Client: How does a small helical binder grip a site where greasy side chains, tyrosines and polar groups lie side by side, many of them on loops? The target is low molecular weight phosphotyrosine protein phosphatase.

Its sequence is: MSEKKRVLMVCLGNICRSPIAEAVFRNEMNKRGLQHQWEVDSAALIGYHTGKIPDNRALSTLKENGITNYSHRARQIEQTDFDKYDWIFGMDHENIKNLKQLKPKNSQAKVELLGSYNSSGDPIIRDPYYDYNSVGFQRVYEQCLASVTAFLNKYSS

The starting 67-residue minibinder is: QPKSLPVDKVAVQIMANMLKRPKHAGRFSPEEFAGEVEYLKERVEELEKANKDIDTSEAKEFLASLQ

In silico complex, binder last:
């Protein structure tokens, strides 16, 4: 059996953006029957929210878009993640800068902006944490869906 | 060295640099900003306890600048 390809979704705190990205990726790979080829997880650059479930607005946005079975507890990225994952996606340029600084020299992980796969839209997935409503979370969902769709189209056979 | 030490050092650096920037400071309420500053202080103390030779000077300079 061929070895699975592994993707890690990373944002600052792992309660808003990267949980949405992970949930979307898992939902899309399952809808395509690709769960035997792919694994996905998410993590934070900082441990401030470790152990917390995603922001209620993120969970509500996922539910409104048909994803109701997602469960996650925030965790901080570890050095071993750079050995385990084939792709490590950041949501914005600051995520990418910090992931590249953390990446061990011997790691083969590809550190990329998730949104770079959304060629027709804004490649930056903005942090909606301080928003007063869920509109920014719906935009995150839409950007994640477009990016994940393009990624899976490119790298799934 | 402990497996988490490189990640914790980078995380402290990230938080210090993030909290310095006016763009980021405008994203937090005063209470949320104070909470993140306290988190940073705690992480610096834990790093120094874990390795007395670890360089936390950039984070400590930032924390001192808030006084």
């Amino acid at each position: 059996m061929s070895e699975k390809k592994r993707v890690l979704m990373v944002c600052l705190g792992n309660i808003c953006r990267s949980p949405i990205a992970e949930a979307v990726f898992r939902n899309e790979m399952n809808k395509r029957g690709l769960q035997h080829q792919w694994e996905v997880d998410s993590a934070a650059l900082i441990g401030y929210h470790t152990g917390k479930i995603p922001d209620n607005r993120a969970l509500s946005t996922l539910k409104e878009n048909g994803i109701t079975n997602y469960s996650h507890r925030a965790r901080q990225i570890e050095q071993t993640d750079f050995d385990k994952y084939d792709w490590i996606f950041g949501m914005d340029h600051e995520n990418i800068k910090n992931l590249k600084q953390l990446k061990p020299k011997n790691s083969q992980a590809k550190v990329e902006l998730l949104g770079s796969y959304n060629s027709s839209g804004d490649p930056i997935i903005r942090d909606p944490y301080y928003d007063y409503n869920s509109v920014g979370f719906q935009r995150v969902y839409e950007q994640c869906l477009a990016s994940v769709t393009a990624f899976l189209n490119k790298y799934s056979s | 060295q402990p497996k988490s030490l490189p990640v914790d050092k980078v995380a402290v650096q990230i938080m210090a640099n993030m909290l310095k920037r006016p763009k980021h400071a405008g994203r937090f309420s005063p209470e949320e900003f104070a909470g993140e500053v306290e988190y940073l202080k705690e992480r610096v103390e834990e790093l120094e306890k874990a390795n007395k030779d670890i360089d936390t000077s950039e984070a400590k300079e930032f924390l001192a600048s808030l006084q």

Consultant: Each contact has to repay the cost of displacing water. All the structures and binding effects we discuss come from computational prediction, not from laboratory measurement. Each round is compared with the parent sequence, meaning the best design so far.

Client: Binder Ala11, in the first helix, rests against target Ile46. Is the A11G variant a tighter or a looser binder?

Consultant: Looser, by prediction, so alanine stays. The variant cannot be placed reliably on the target. Glycine probably costs both a small packing surface and some helix stability.

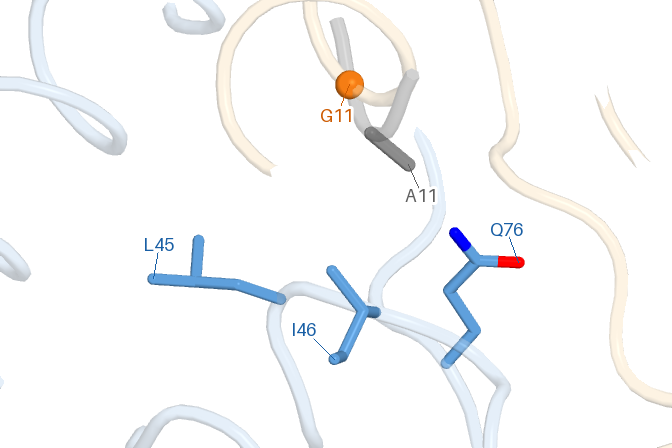
A11G laid onto the parent pose beside target Leu45, Ile46 and Gln76, with the old side chain gray, the new residue orange and the target blue. In every panel, a dashed line is a polar contact in that particular model; a bond that most other predictions lack is treated as absent in the text.

Client: Binder Glu36, in the second helix, lies against target Tyr48. With E36M, would the complex be more or less stable?

Consultant: Far more stable in the model, and this becomes the parent sequence. Met36 still meets Tyr48, while binder Glu32 gains a hydrogen bond to target Tyr129 and binder Val7 leaves target Gln79. A nonpolar chain likely suits the aromatic ring better than a carboxylate does.

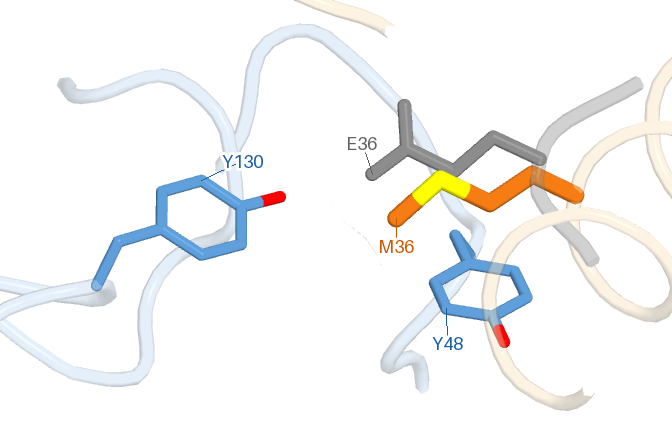
E36M with target Tyr48 and Tyr130.

Client: In the binder's loops, Lys3 has no lasting contact and Phe28 touches target Tyr130. What do K3V and F28P together do to predicted binding?

Consultant: Improvement. Both carry forward. Val3 has no steady partner, Pro28 keeps the Tyr130 contact, binder Met15 shifts from target Ile46 to Tyr48, and binder Asp8 gains a hydrogen bond to target Gln76. Proline may stiffen its loop, but this round cannot separate the two substitutions.

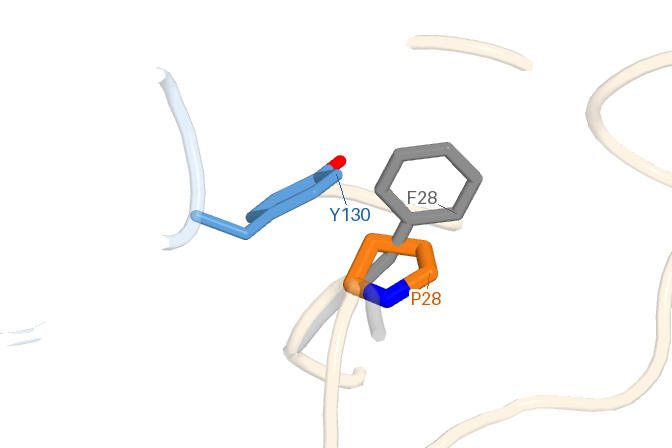
F28P with target Tyr130.

Client: Binder Lys9 makes no persistent contact. If K9R were built, would it beat the parent sequence?

Consultant: Probably not; they are predicted to be even, and lysine stays. Arg9 also finds no partner, as might be expected for a swap that preserves charge outside the interface.

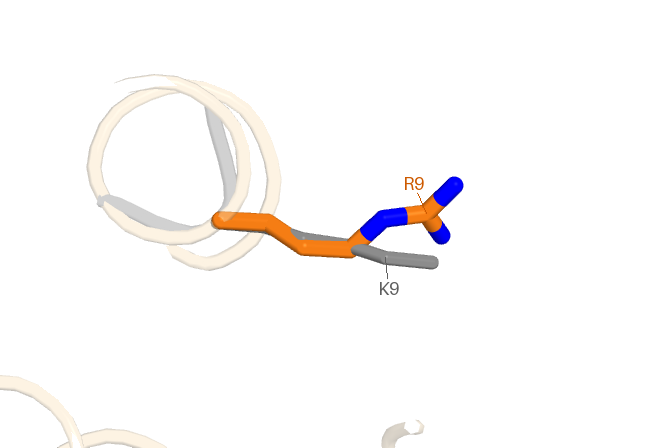
K9R, with no target residue near enough to draw.

Client: Binder Ile14 nestles among target Leu45, Ile46 and Asn98. Is I14F tighter or looser?

Consultant: Far looser, the prediction says. Phe14 trades those partners for target Leu12, and binder Val7, Asp8 and Val10 lose contacts too. The ring seems too bulky for this spot and may displace the helix. Isoleucine stays.

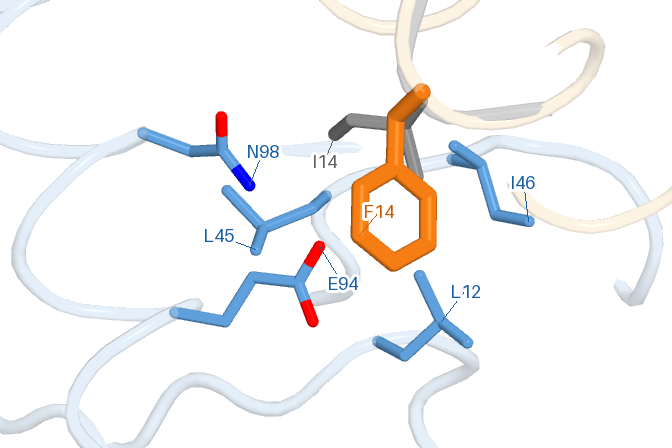
I14F with target Leu12, Leu45, Ile46, Glu94 and Asn98.

Client: Binder Arg27 lies against target Tyr130 and Tyr132 and hydrogen bonds to the Tyr130 backbone. Would R27K make the complex more or less stable?

Consultant: About equally stable, as modelled, so it is not adopted. Lys27 reproduces those contacts, suggesting that either long, positive side chain serves.

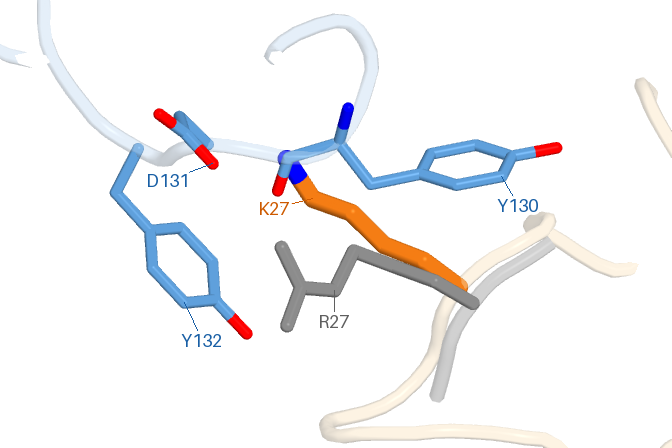
R27K with target Tyr130, Asp131 and Tyr132.

Client: Binder Asp8 hydrogen bonds to target Gln76. What is the forecast for D8L?

Consultant: Improvement. It joins the parent sequence, although Leu8 has no steady target contact. Elsewhere, binder Ile14 reaches target Leu12, binder Met15 regains target Ile46, and binder Asn17 hydrogen bonds to target Glu94, while some contacts of binder Val7 and Ile14 lapse. Leucine favors helices more than aspartate does, so the benefit may be indirect.

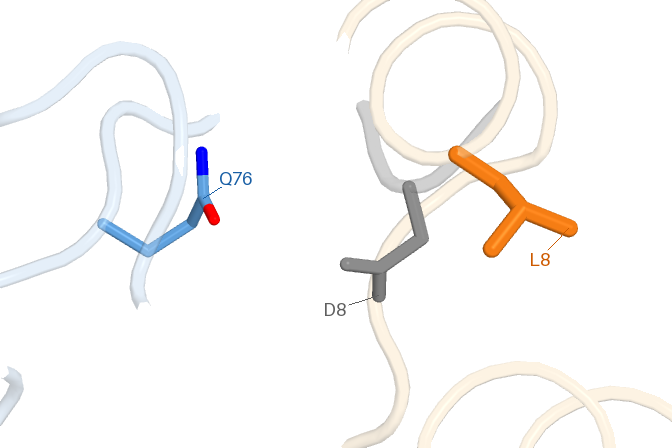
D8L with target Gln76.

Client: Binder Val10 sits against target Asn98, Gln101 and Leu102. Does V10S bind more tightly or more loosely?

Consultant: Much more loosely, by prediction, so valine remains. Ser10 only grazes Leu102, and binder Ala11 and Met15 both lose target Ile46. A small hydroxyl side chain probably cannot supply the nonpolar packing that seats this helix.

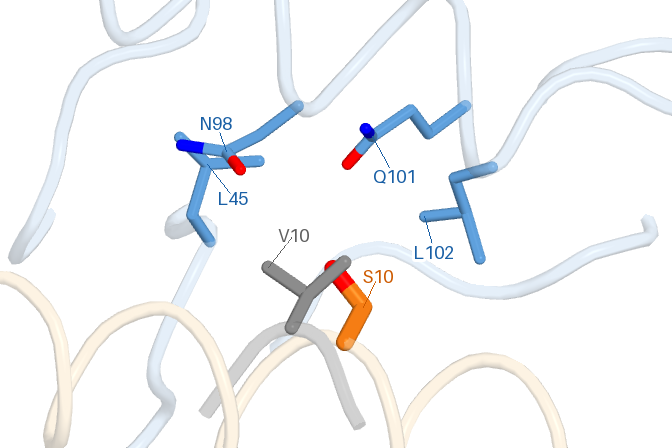
V10S with target Leu45, Asn98, Gln101 and Leu102.

Client: Binder Met36 leans on target Tyr48. Would the reversal M36E leave the complex more or less stable?

Consultant: Far less stable in the model, so methionine stays. Yet Glu36 touches target Ile46 and Tyr48 and hydrogen bonds to the backbone of Gly47 and Tyr48. Those bonds likely fail to repay stripping water from a charge. The binder's first helix also loses contacts with target Ile46 and Glu94.

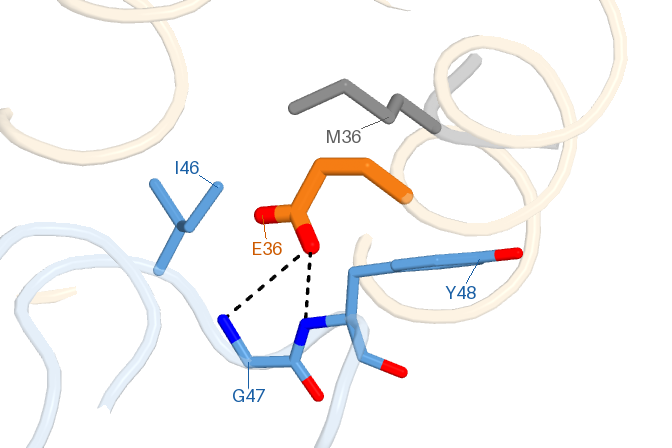
M36E with target Ile46, Gly47 and Tyr48.

Client: Binder Met18 touches target Leu12, while binder Glu32 lies against target Tyr48 and Tyr129 and hydrogen bonds to Tyr129 and Tyr130. How would you sum up M18G with E32D?

Consultant: Decline, predicted to be large, and neither is kept. Gly18 loses Leu12, whereas Asp32 retains its tyrosine partners, and binder Pro28 leaves target Tyr130. Lost packing and a glycine within a helix are plausible causes, but the shorter acid may contribute.

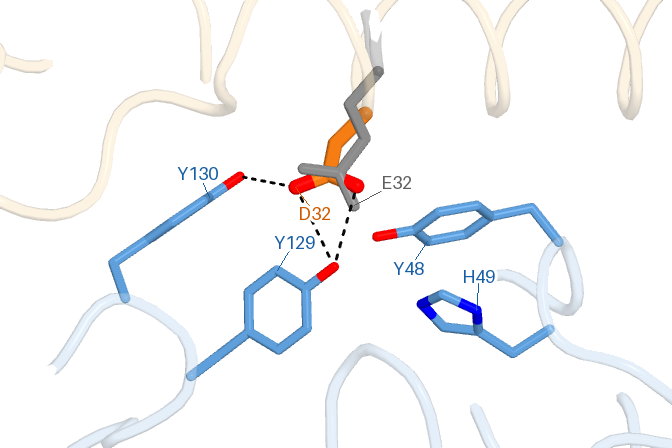
E32D with target Tyr48, His49, Tyr129 and Tyr130.

Client: Binder Pro28 rests on target Tyr130. Would P28Y beat the parent sequence?

Consultant: Probably not; it is expected to fall short, so proline stays. Tyr28 still meets Tyr130, but binder Ile14 and Met18 lose target Leu12, and binder Asn17 loses target Glu94. Proline's value may lie in shaping the loop, which a larger ring cannot replace.

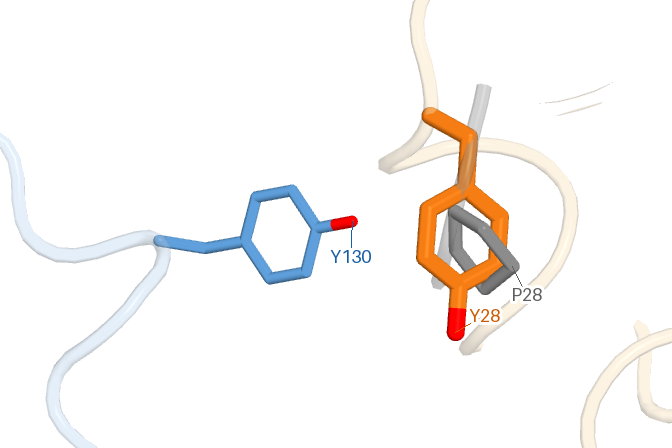
P28Y with target Tyr130.

Client: Binder Val7 touches target Gln76 and Leu102, and binder Val10 touches target Asn98, Gln101 and Leu102. Is V7E with V10W tighter or looser?

Consultant: Far looser, as computed, and both valines stay. Glu7 meets target Glu78 and bonds through its own backbone to Gln76. Trp10 spreads across target Ile77, Glu78, Gln79, Phe82 and Leu102, while binder Ala11 and Met15 lose target Ile46. The bulky ring may shift the helix, or the neighboring acids may repel; the pair leaves that unresolved.

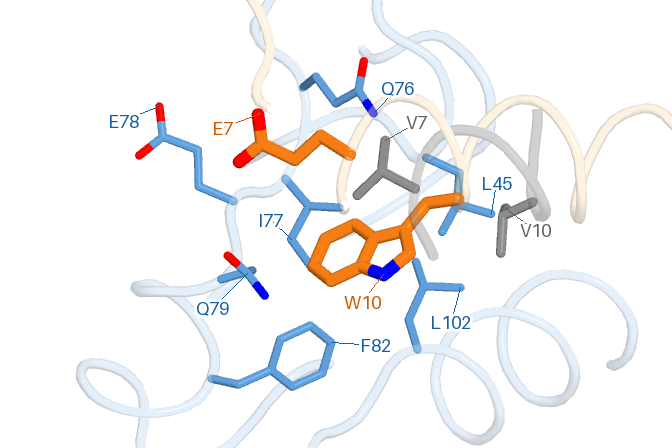
V7E and V10W with target Leu45, Gln76, Ile77, Glu78, Gln79, Phe82 and Leu102.

Client: In the current parent sequence, binder Arg27 only brushes target Tyr130. Would R27K now make the complex more or less stable?

Consultant: About equally stable again, by prediction, and arginine remains. Lys27 makes the same faint contact, so little seems to depend on the choice.

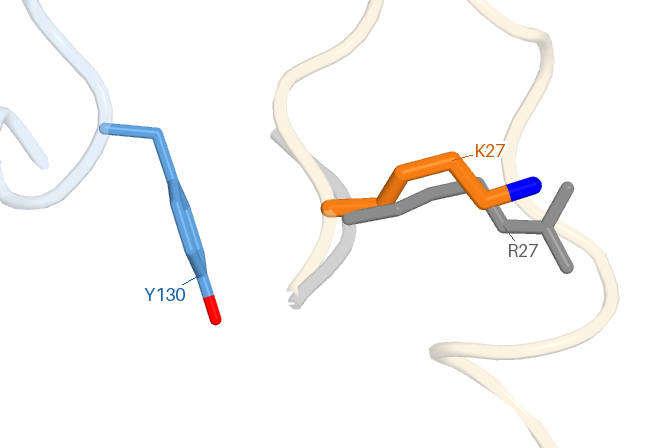
R27K with target Tyr130.

Client: Back at binder Met36, against target Tyr48, which word describes the predicted effect of M36L?

Consultant: None. Methionine stays. Leu36 also lies on Tyr48, although binder Glu32 slips off that ring. Taken with the glutamate results, this suggests that nonpolar character matters more here than exact shape.

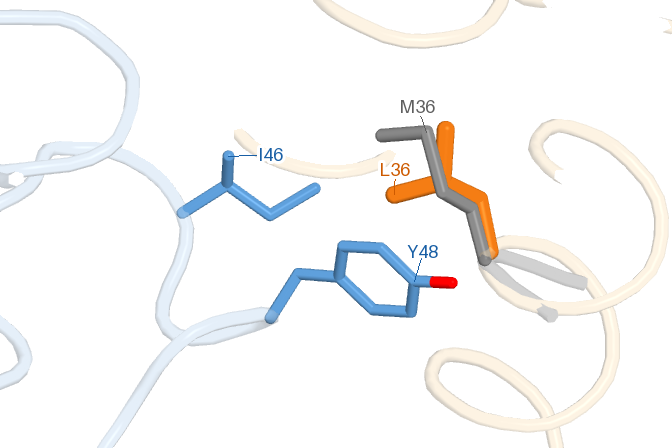
M36L with target Ile46 and Tyr48.

Client: Binder Gln13 hydrogen bonds to target Gln101. Would Q13S outdo the parent sequence?

Consultant: Probably not; the model has them level, so glutamine stays. Ser13 gives up the bond and just skims target Asn98, while binder Val10 gains target Leu45. That bond may be worth little more than one to water.

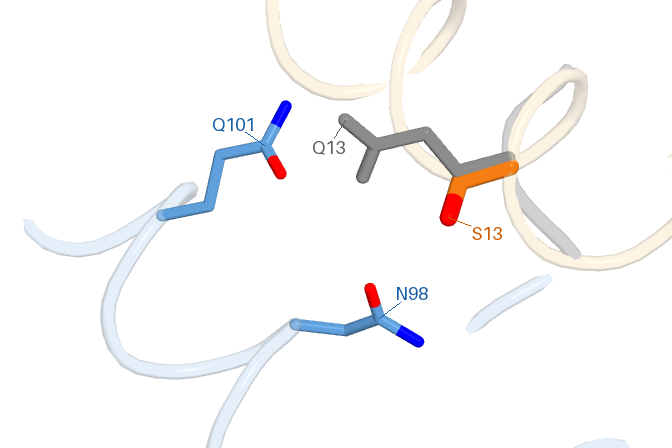
Q13S with target Asn98 and Gln101.

Client: Binder Arg27 grazes target Tyr130, and binder Pro28 sits against it. Is R27P with P28D tighter or looser?

Consultant: Much looser in the prediction, so neither carries forward. Pro27 takes over the Tyr130 contact, and Asp28 scarcely reaches it. Hydrogen bonds from binder Asn17 to target Glu94 and binder Tyr39 to target Gly47 disappear. Moving the proline may reshape the loop, though the added acid could also be responsible.

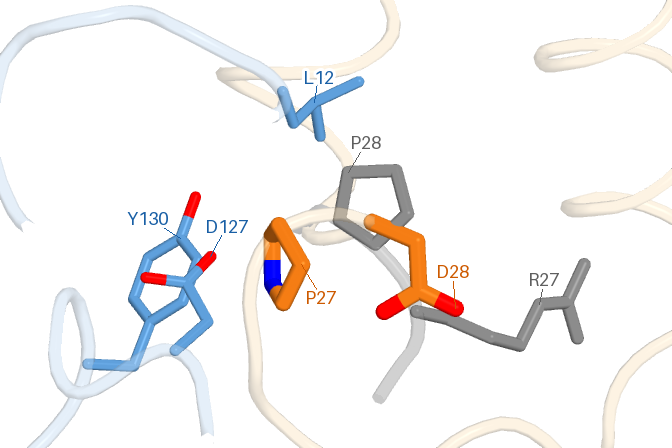
R27P and P28D, with the old binder laid onto the new pose, beside target Leu12, Asp127 and Tyr130.

Client: Binder Arg21, in a loop, lightly touches target Leu12, Glu94 and Tyr130. With R21T, is the complex more or less stable?

Consultant: Less stable, as modelled, so arginine is retained. Thr21 has no lasting contact, and binder Asn17 loses its bond to Glu94. A long, positive side chain near that acid may help even without close packing.

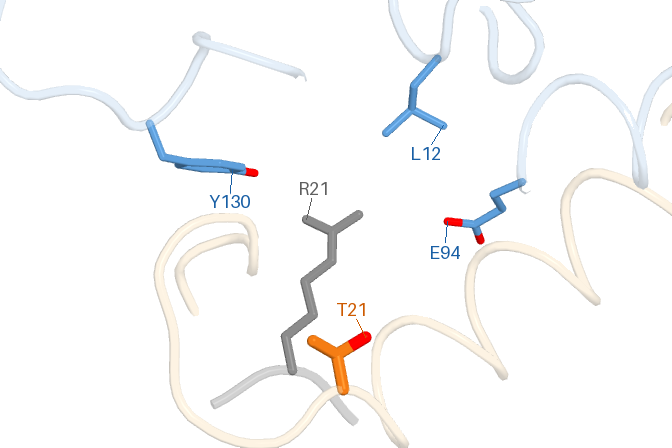
R21T with target Leu12, Glu94 and Tyr130.

Client: Returning to binder Gln13 and its hydrogen bond with target Gln101, would Q13K beat the parent sequence?

Consultant: Probably not; a tie is predicted, and glutamine remains. Lys13 keeps the bond. Since serine fares similarly without it, this position appears tolerant.

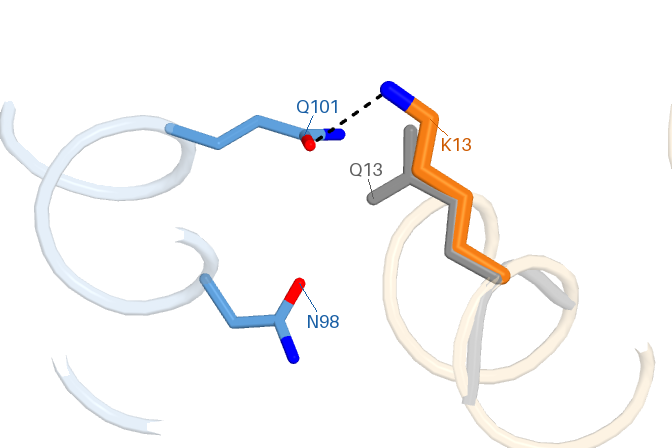
Q13K with target Asn98 and Gln101.

Client: Which design ranks best overall?

Consultant: The one carrying K3V, D8L, F28P and E36M. It is predicted to bind far better than the start, with a confidently modelled interface.

Its sequence is: QPVSLPVLKVAVQIMANMLKRPKHAGRPSPEEFAGMVEYLKERVEELEKANKDIDTSEAKEFLASLQ

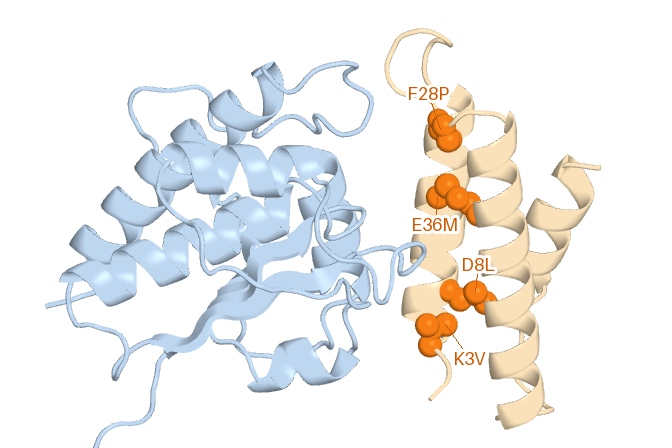
The whole final complex, with the target pale blue, the binder pale orange and side chains that differ from the start as orange spheres.

Client: So what does this target want from a binder?

Consultant: The predictions favor compact nonpolar side chains along the binder's first helix: Val10 against target Asn98, Gln101 and Leu102, Ala11 against target Ile46, and Ile14 among target Leu12, Leu45 and Ile46. Binder Val7 and Met18 extend that face, though their evidence comes only from paired substitutions. Target Tyr48 is best matched by methionine or leucine at binder position 36, and target Tyr130 by proline at binder position 28, with binder Glu32 and Tyr39 supplying hydrogen bonds nearby. Elsewhere on the binder, the predictions prefer leucine to aspartate at 8 and arginine to threonine at 21, while 9, 13 and 27 tolerate the polar swaps tried.

They disfavor glycine in the first helix, serine at 10, an aromatic ring at 14, tyrosine at 28 and glutamate at 36. At this site, a well-fitted nonpolar side chain is expected to do more for binding than extra bulk or extra hydrogen bonds.